Substitutions in an antibody Fv designed against an archaeal DUF3194 domain-containing protein

Target sequence: MEPTDEEVVRTAAEAAEGFVFSRYRRSEVDDLDVTVHFEDGLLEVDVYLNVEDGAADDVAEDAVLAAESAVDELFAEREE

Starting Fv, numbered sequentially along each chain: VH: EVQLVQSGAEVKKPGASVKVSCKASGSISLHRVMHWVRQAPGQGLEWIGGIRMKDDKLYYRRKFQGRVTMTADTSTSTVYMELSSLRSEDTAVYYCARLYESSPPGYPMSDYWGQGTLVTVSS VL: DVQVTQSPSSLSASVGDRVTITCRSSQSLLDSKGNNLLSWYLHKPGKAPQLLIYDASNRESGVPDRFSGSGSGTDFTLTISSLQPEDFATYYCLQTYDDVYTFGQGTKVEIK

The two are predicted to dock like this:
């Protein structure tokens, strides 16, 4: 049974947010916005991260990768 | 699990074109490139190119410039590769694949390959 | 284009042997984040290629631990510590540092 669209969106968003907060305390983050769109099997994840750190853009990019990885695992689990 | 399903085998004459489809089941990221790789009989693997669905950006080896076209149809989660001006040397099995790209530690990304499409070019 | 060259082109070995395959790149594959953008693949006739090693040294999920990768910059090695009958295949390195990807020419491993 394939994951629902809601499950995919939730999984992607939670993974992206979890990755960001694995790198920063909540008090260090001025703004975090995770936008997930999943339609017709196509996933799009956008992460906006405002934190005073030179690595912020890299962390935002890695958060997108984390979301994609989590969604891949969700679909792999449902094939059994 | 993401599965990539390709169209069936094709037999073509020199000078013709072939269009191979690759449909994703499950999830496919718009941020990733869908790649095309071929193997001619008795030869090694050869990367042809790819397309990023987010913006239709194309990547291809210079030897295929002018002969290869790739497109994406987001409504059907399908990518296409068209190779024109076929020669006998283009006889090969053609694969679509989502190839590994670097990811953060603890967030592995899997490789996914289609089953392959045999294209035979014979006079 | 970035060129990658494998050595040897072919080899014969017995079950249990240690096998070493090398891949040399025409330029460094080390990116600004410290990753070496080189992968190793196993390919058997009639099957799609199988990823074994990514980022030079990381084993893909489900790949037996007898497979290991090492190296950095321009020189990379795939090692099979104890060859098994199912390891009869052709092995390829792939550089993904450049926008244009390049496979090595392949190494055919034959079981004696």
């Amino acid at each position: 049974m394939e994951p629902t669209d809601e499950e995919v969106v939730r999984t992607a968003a939670e993974a992206a947010e979890g990755f960001v907060f694995s790198r920063y305390r909540r008090s260090e983050v001025d703004d975090l916005d995770v936008t997930v769109h999943f339609e017709d099997g196509l996933l799009e994840v956008d992460v906006y991260l405002n934190v005073e750190d030179g690595a912020a853009d890299d962390v935002a990019e890695d958060a997108v990768l984390a979301a994609e990885s989590a969604v891949d695992e969700l679909f792999a689990e449902r094939e059994e | 699990e993401v599965q990539l399903v390709q169209s069936g085998a094709e037999v073509k004459k020199p000078g013709a074109s072939v269009k191979v489809s690759c449909k994703a089941s499950g999830s496919i990221s718009l941020h990733r490139v869908m790649h095309w790789v071929r193997q001619a009989p008795g030869q090694g693997l050869e990367w042809i190119g790819g397309i990023r669905m987010k913006d239709d950006k194309l990547y291809y080896r210079r030897k295929f410039q002018g002969r290869v076209t790739m497109t994406a149809d987001t409504s059907t989660s399908t990518v296409y590769m068209e190779l024109s001006s076929l020669r006998s040397e283009d006889t090969a099995v053609y694969y679509c694949a989502r190839l590994y790209e670097s990811s953060p530690p603890g967030y592995p990304m899997s490789d996914y390959w289609g089953q392959g499409t045999l294209v035979t070019v014979s006079s | 284009d970035v060129q990658v060259t494998q050595s040897p082109s072919s080899l014969s070995a017995s079950v249990g042997d240690r096998v070493t395959i090398t891949c040399r790149s025409s330029q460094s594959l080390l990116d600004s984040k410290g990753n070496n953008l080189l992968s190793w693949y196993l390919h058997k006739p009639g099957k799609a290629p199988q990823l074994l090693i990514y980022d030079a040294s990381n084993r893909e999920s489900g790949v037996p631990d007898r497979f290991s990768g090492s190296g950095s910059g321009t020189d990379f090695t795939l090692t099979i510590s104890s060859l098994q009958p199912e390891d009869f295949a052709t092995y390829y390195c792939l550089q993904t540092y450049d926008d244009v990807y390049t496979f090595g020419q392949g190494t055919k491993v034959e079981i004696k």

All structures and outcomes described here were predicted by a model rather than measured, and real binding may differ.

The starting Fv served as the template for VH S27K. Ser27, in CDR-H1, lay against target Phe38 and Phe75. The variant came out behind in the prediction and could not be placed reliably on the target. A long, charged lysine probably fitted poorly beside two aromatic rings that had accommodated a small serine.

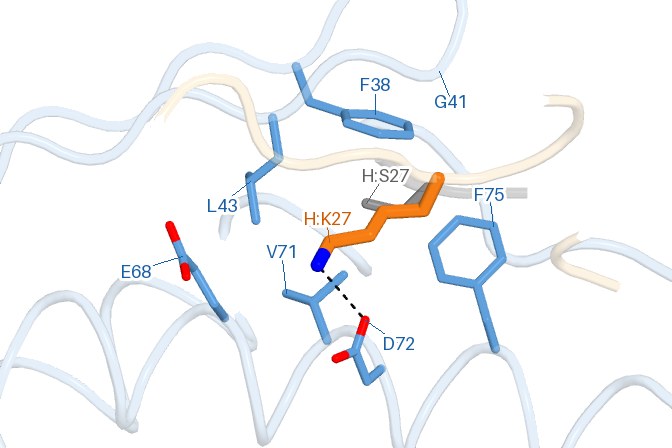
VH S27K near target Phe38 and Phe75, with the old side chain in gray, the new one in orange and target residues in blue. Each close-up shows one of several predicted models, with close polar atoms joined by dashes; the text follows the consensus of the predictions, so the two can differ.

VH Y107L replaced a CDR-H3 tyrosine that rested on target Phe19, Ala66 and Ser69. This substitution was expected to reduce affinity. No well-defined complex emerged, suggesting that leucine, although hydrophobic, could not cover this helical surface as the broad aromatic ring had.

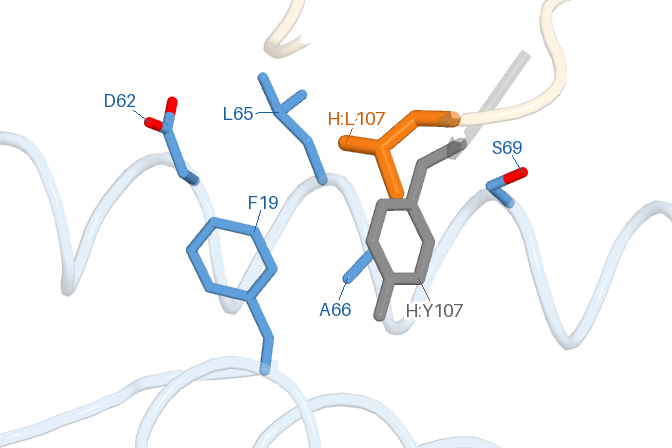
VH Y107L beside target Phe19, Ala66 and Ser69.

VH R98M removed the charge from a CDR-H3 residue that formed a salt bridge with target Asp72. Predicted affinity was essentially unchanged, and the template was retained. Met98 made no stable target contact, and VH Glu1, Arg32 and Met53 lost interactions with target Phe75, Glu68 and Leu42, respectively. New contacts may have compensated: VH His31 met target Val45 and Val64, and VL Lys33 met target Asp58.

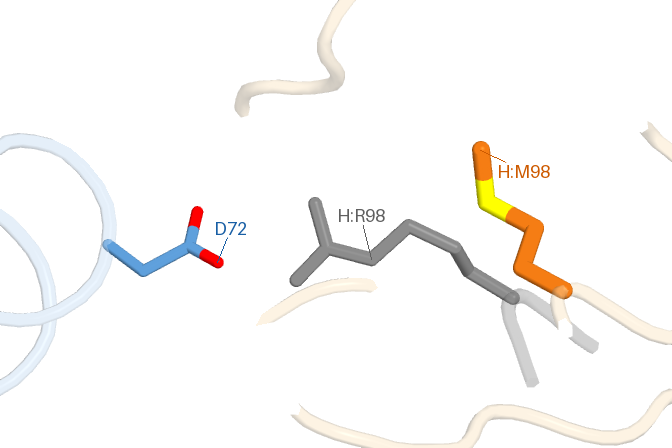
VH R98M next to target Asp72.

In VH M109K, lysine took the place of a CDR-H3 methionine lying against target Glu68 and Ser69. The change was expected to hurt, and it left the position of the Fv uncertain. Despite the neighboring glutamate, the site seemed better served by nonpolar packing than by a charged group that is costly to remove from water.

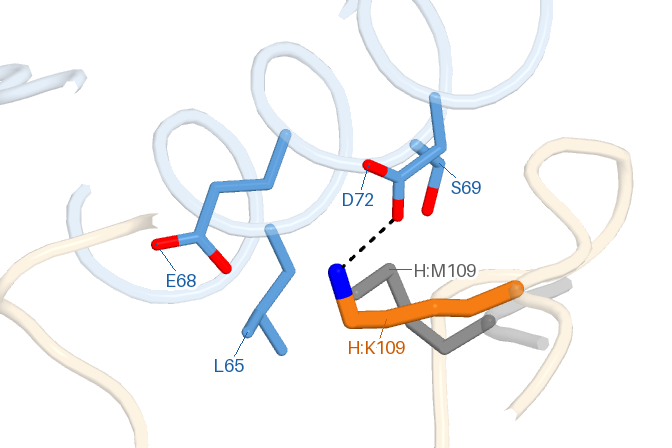
VH M109K with target Leu65, Glu68, Ser69 and Asp72.

VH P104H altered the CDR-H3 proline that contacted target Phe19, Asp62 and Leu65. The prediction put this variant behind the template and gave no dependable binding mode. Proline may have both stiffened the loop and supplied a compact nonpolar surface, roles for which the larger, more polar histidine is poorly suited.

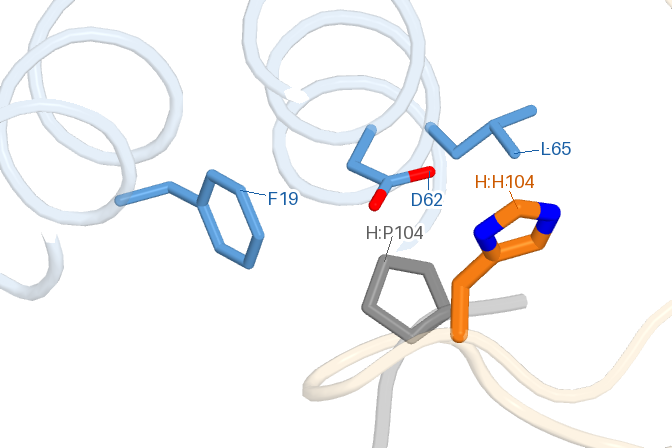
VH P104H among target Phe19, Asp62 and Leu65.

VH R32K exchanged one basic residue for another in CDR-H1, where Arg32 formed a salt bridge with target Glu68. The variant came out about level in the prediction, so arginine stayed. Lysine made the same salt bridge, which suggested that positive charge mattered more here than the shape of the group carrying it.

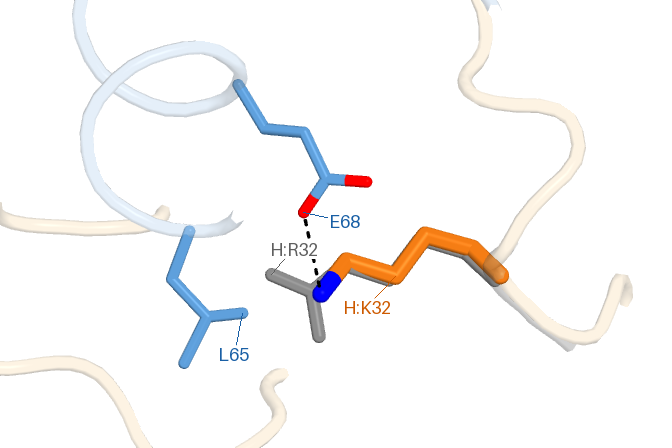
VH R32K alongside target Leu65 and Glu68.

VH G26Q added a side chain to a CDR-H1 glycine that only grazed target Glu2, Gly41 and Phe75. Affinity was expected to fall. The model gave no trustworthy arrangement of the complex. Glutamine might have crowded the target or disfavored a backbone conformation open to glycine, but the sparse contacts did not settle the cause.

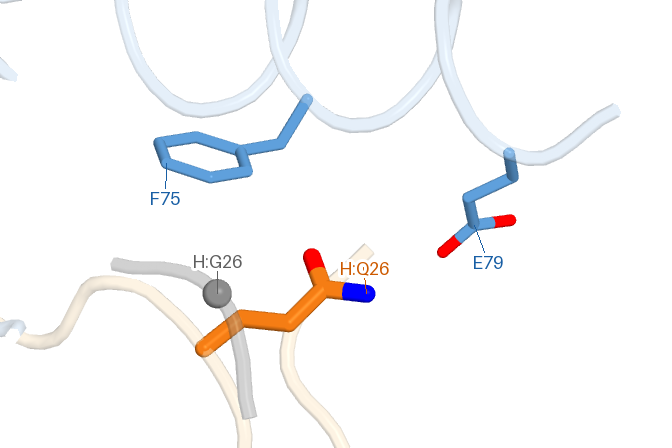
VH G26Q near target Phe75 and Glu79.

VH R32Y put a neutral aromatic residue in place of the arginine paired with target Glu68. It came out behind in the prediction, without a reliable docking geometry. Unlike lysine, tyrosine could not preserve the salt bridge, and its ring may also have been awkward to accommodate.

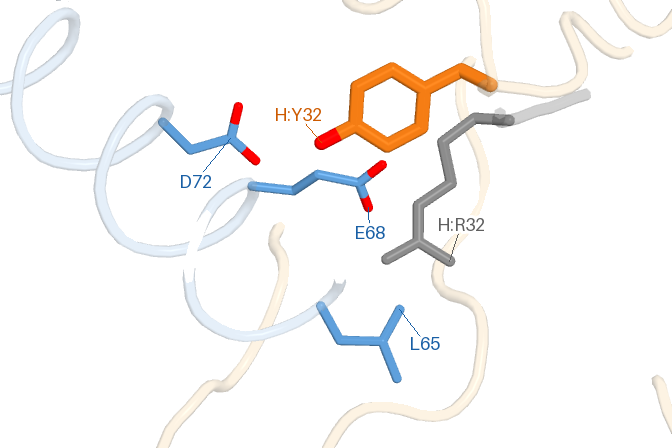
VH R32Y, overlaid on the template's pose, with target Leu65, Glu68 and Asp72.

VH P108S changed a CDR-H3 proline whose backbone was hydrogen-bonded to target Ser69. The substitution was expected to hurt, and the resulting complex was poorly defined. Because serine can offer the same backbone carbonyl, the likelier loss was the rigidity with which proline positioned that group and the adjacent VH Tyr107 and Met109.

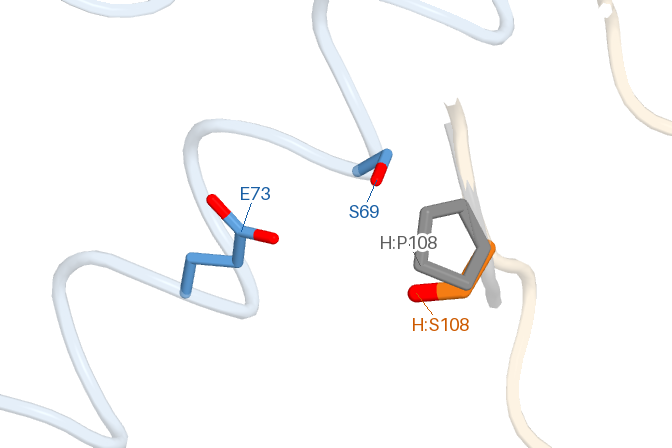
VH P108S beside target Ser69 and Glu73.

VH E101K reversed the charge of a CDR-H3 residue that had no persistent contact with the target. This variant was expected to enhance affinity and became the template. Lys101 likewise lacked a steady partner, although VH His31 gained a contact with target Val64. The target carries many acidic residues at this site, including Glu61, Asp62 and Glu68, so a more favorable long-range electrostatic interaction was a plausible explanation.

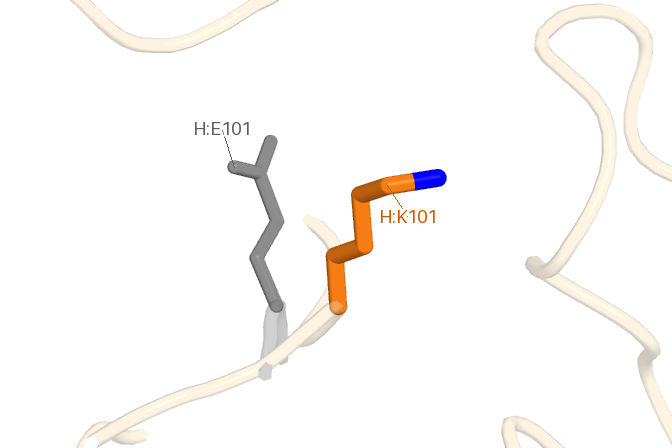
VH E101K, with no target residue close enough to be drawn.

VH Y107V placed a short, branched side chain where tyrosine covered target Phe19, Ala66 and Ser69. It fell behind the new template in the prediction, and the Fv found no convincing placement. As with leucine, an aliphatic group apparently lacked the reach and flat face of the ring.

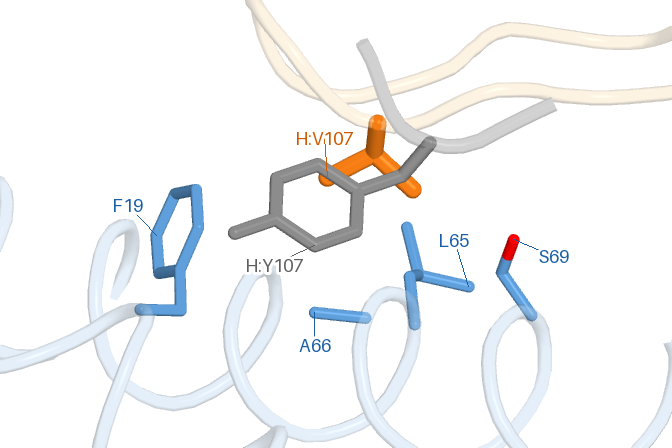
VH Y107V with target Phe19, Leu65, Ala66 and Ser69.

VH Y100S trimmed a different CDR-H3 tyrosine, one that did not consistently touch the target. The substitution was expected to help and was carried forward with E101K. Serine made no stable target contact either, so the contacts did not explain the result. A smaller residue may have let the loop settle more easily.

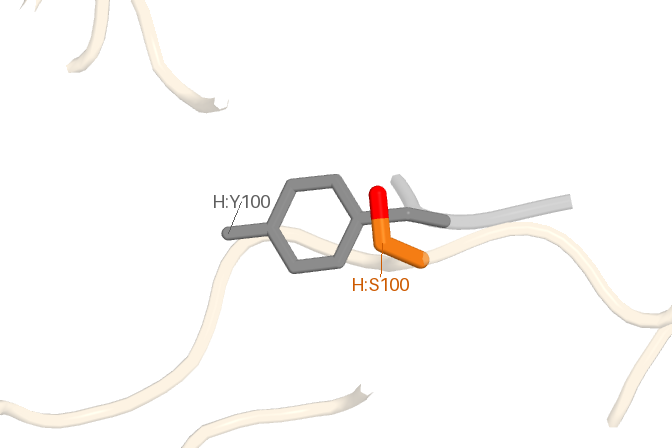
VH Y100S, with no target residue within drawing distance.

VH L30I moved a side-chain branch point in CDR-H1. Leu30 leaned on target Leu42 and Glu44 and shared a backbone hydrogen bond with target Leu43. The variant came out ahead in the prediction and replaced the template. Isoleucine kept all the same contacts. Its beta-branched side chain favors an extended backbone, which may have steadied the pairing with the target strand.

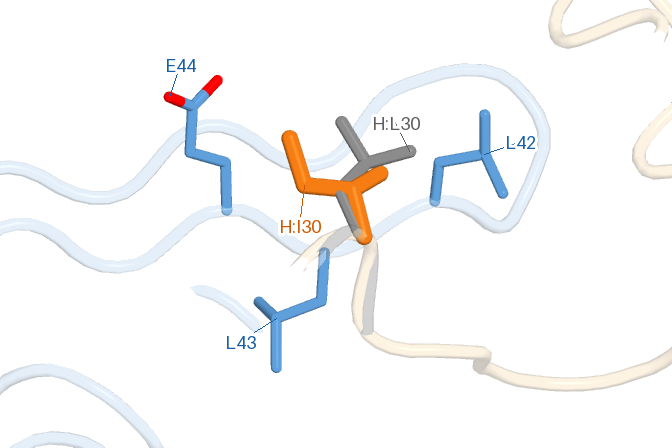
VH L30I against target Leu42, Leu43 and Glu44.

VH S102K introduced a long, basic side chain at a CDR-H3 serine that only brushed target Leu65. It was expected to reduce affinity sharply. Lys102 formed salt bridges with target Glu61 and Asp62, but VH Lys101 and Ser103, which by this stage rested on target Leu65, lost those contacts, and VH Met53 parted from target Leu42. Reaching the acidic pair probably displaced the loop, costing more in packing than the salt bridges returned.

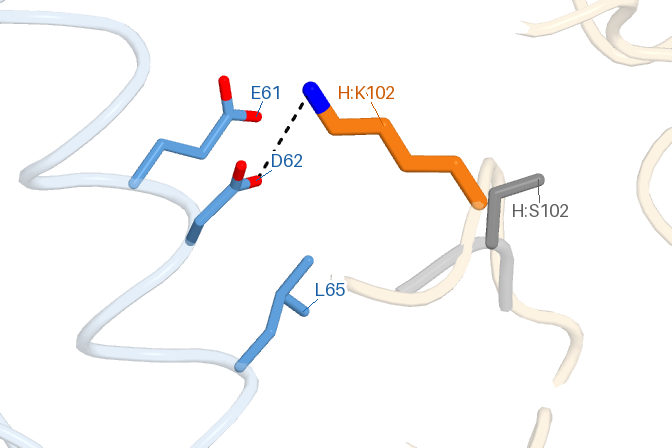
VH S102K near target Glu61, Asp62 and Leu65.

VH R32F substituted a nonpolar ring for the arginine that both lay against target Glu68 and paired with its charge. This variant came out far behind in the prediction. Phenylalanine still touched the glutamate, and VH Lys101 took over the salt bridge, but VH His31, Met53 and Ser103 lost their packing against target Glu44, Leu42 and Leu65, respectively. Together with the lysine and tyrosine variants, this suggested that the positive charge was best supplied from position 32 itself.

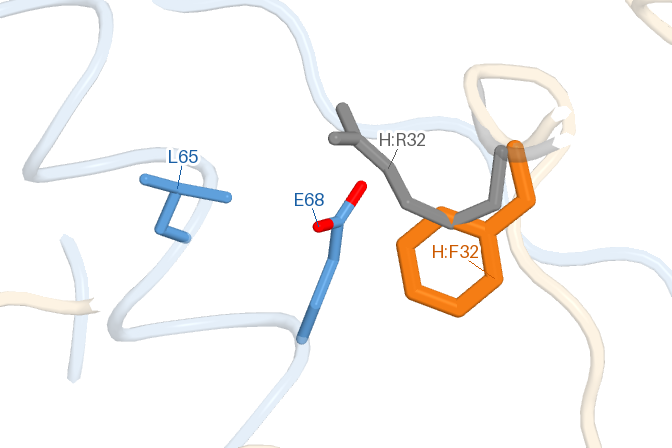
VH R32F next to target Leu65 and Glu68.

VH I28F enlarged a CDR-H1 residue whose backbone was hydrogen-bonded to those of target Gly41 and Leu43. Affinity was expected to rise, and the substitution joined the template. Phe28 preserved the backbone pairing and lay against target Leu42, a contact that isoleucine had made in the starting Fv but no longer made at this stage. The larger ring probably covered the leucine more effectively.

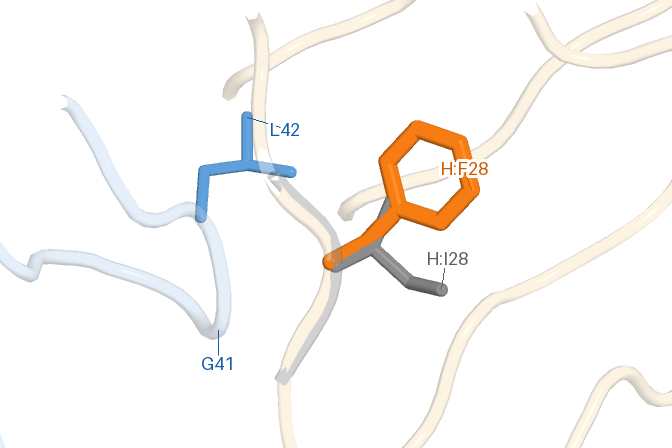
VH I28F beside target Gly41 and Leu42.

VH Y107G removed the entire side chain that spanned target Phe19, Ala66 and Ser69. The change was expected to hurt severely, and no credible complex was obtained. Glycine offered no side-chain packing and probably loosened the loop as well, consistent with a larger penalty than either leucine or valine had incurred.

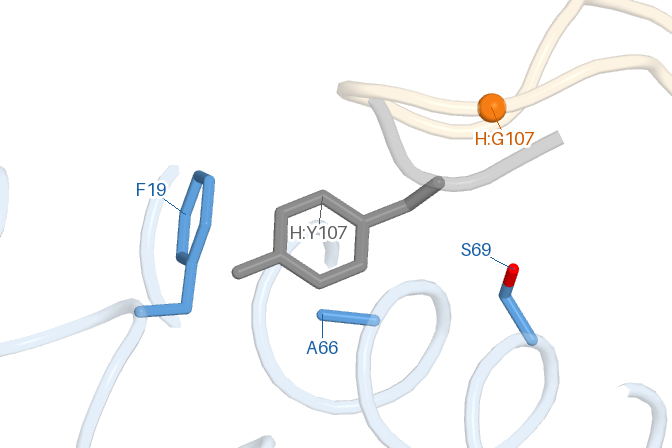
VH Y107G, overlaid on the template's pose, with target Phe19, Ala66 and Ser69.

VH S102V placed a small hydrophobic residue at the serine that skimmed target Leu65. It made little difference to the prediction and was not adopted. Valine remained in only marginal contact with the leucine. Unlike lysine, it was short and uncharged, and presumably left the loop where it was.

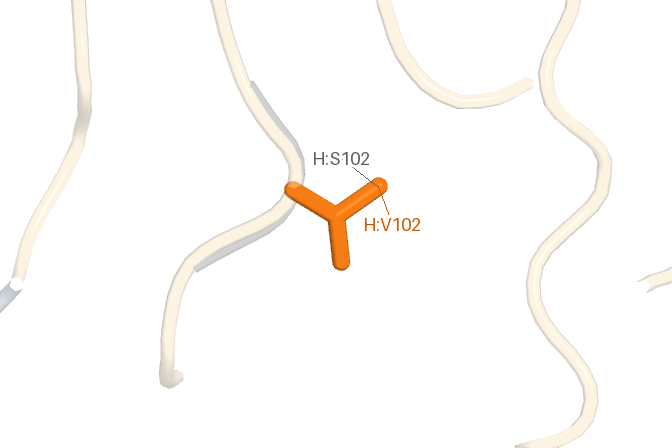
VH S102V, with no target residue near enough to be shown.

The best design combined VH I28F, L30I, Y100S and E101K with an unchanged VL. It came out far ahead of the starting Fv in the prediction, and its interface was modelled with confidence.

Final sequence: VH: EVQLVQSGAEVKKPGASVKVSCKASGSFSIHRVMHWVRQAPGQGLEWIGGIRMKDDKLYYRRKFQGRVTMTADTSTSTVYMELSSLRSEDTAVYYCARLSKSSPPGYPMSDYWGQGTLVTVSS VL: DVQVTQSPSSLSASVGDRVTITCRSSQSLLDSKGNNLLSWYLHKPGKAPQLLIYDASNRESGVPDRFSGSGSGTDFTLTISSLQPEDFATYYCLQTYDDVYTFGQGTKVEIK

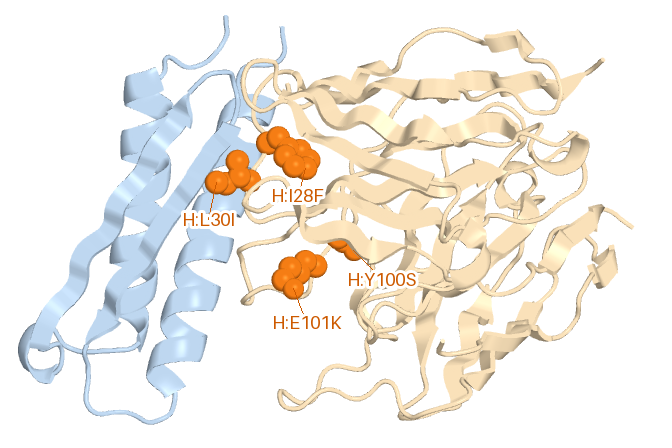
The whole final complex, with the target in pale blue, the Fv in pale orange and the side chains that differ from the start as orange spheres.

Overall, the predictions favored a binder that paired CDR-H1 with a target strand and laid CDR-H3 across the neighboring helical surface. In CDR-H1, VH positions 28 and 30 supplied backbone hydrogen bonds and did best with phenylalanine and isoleucine against target Leu42. The small VH Gly26 and Ser27 were preferred to the longer residues tried, and VH position 32 called for arginine or lysine opposite target Glu68.

In CDR-H3, the predictions favored the aromatic ring of VH Tyr107 against target Phe19, the rigid VH Pro104 and Pro108, and the nonpolar VH Met109. Serine was preferred to tyrosine at VH position 100, and lysine to glutamate at 101. VH position 102 accepted serine or valine, and position 98 tolerated methionine in place of arginine. VL Lys33 contacted target Asp58 and Asp62 but was not varied.

The changes to avoid, according to the predictions, were shrinking VH Tyr107, replacing either of those prolines, lengthening VH residues 26 or 27, and putting an aromatic residue at VH position 32. Although the target is acidic, added positive charge was not generally favored: lysine was expected to hurt at VH positions 27, 102 and 109, where it probably disturbed existing packing.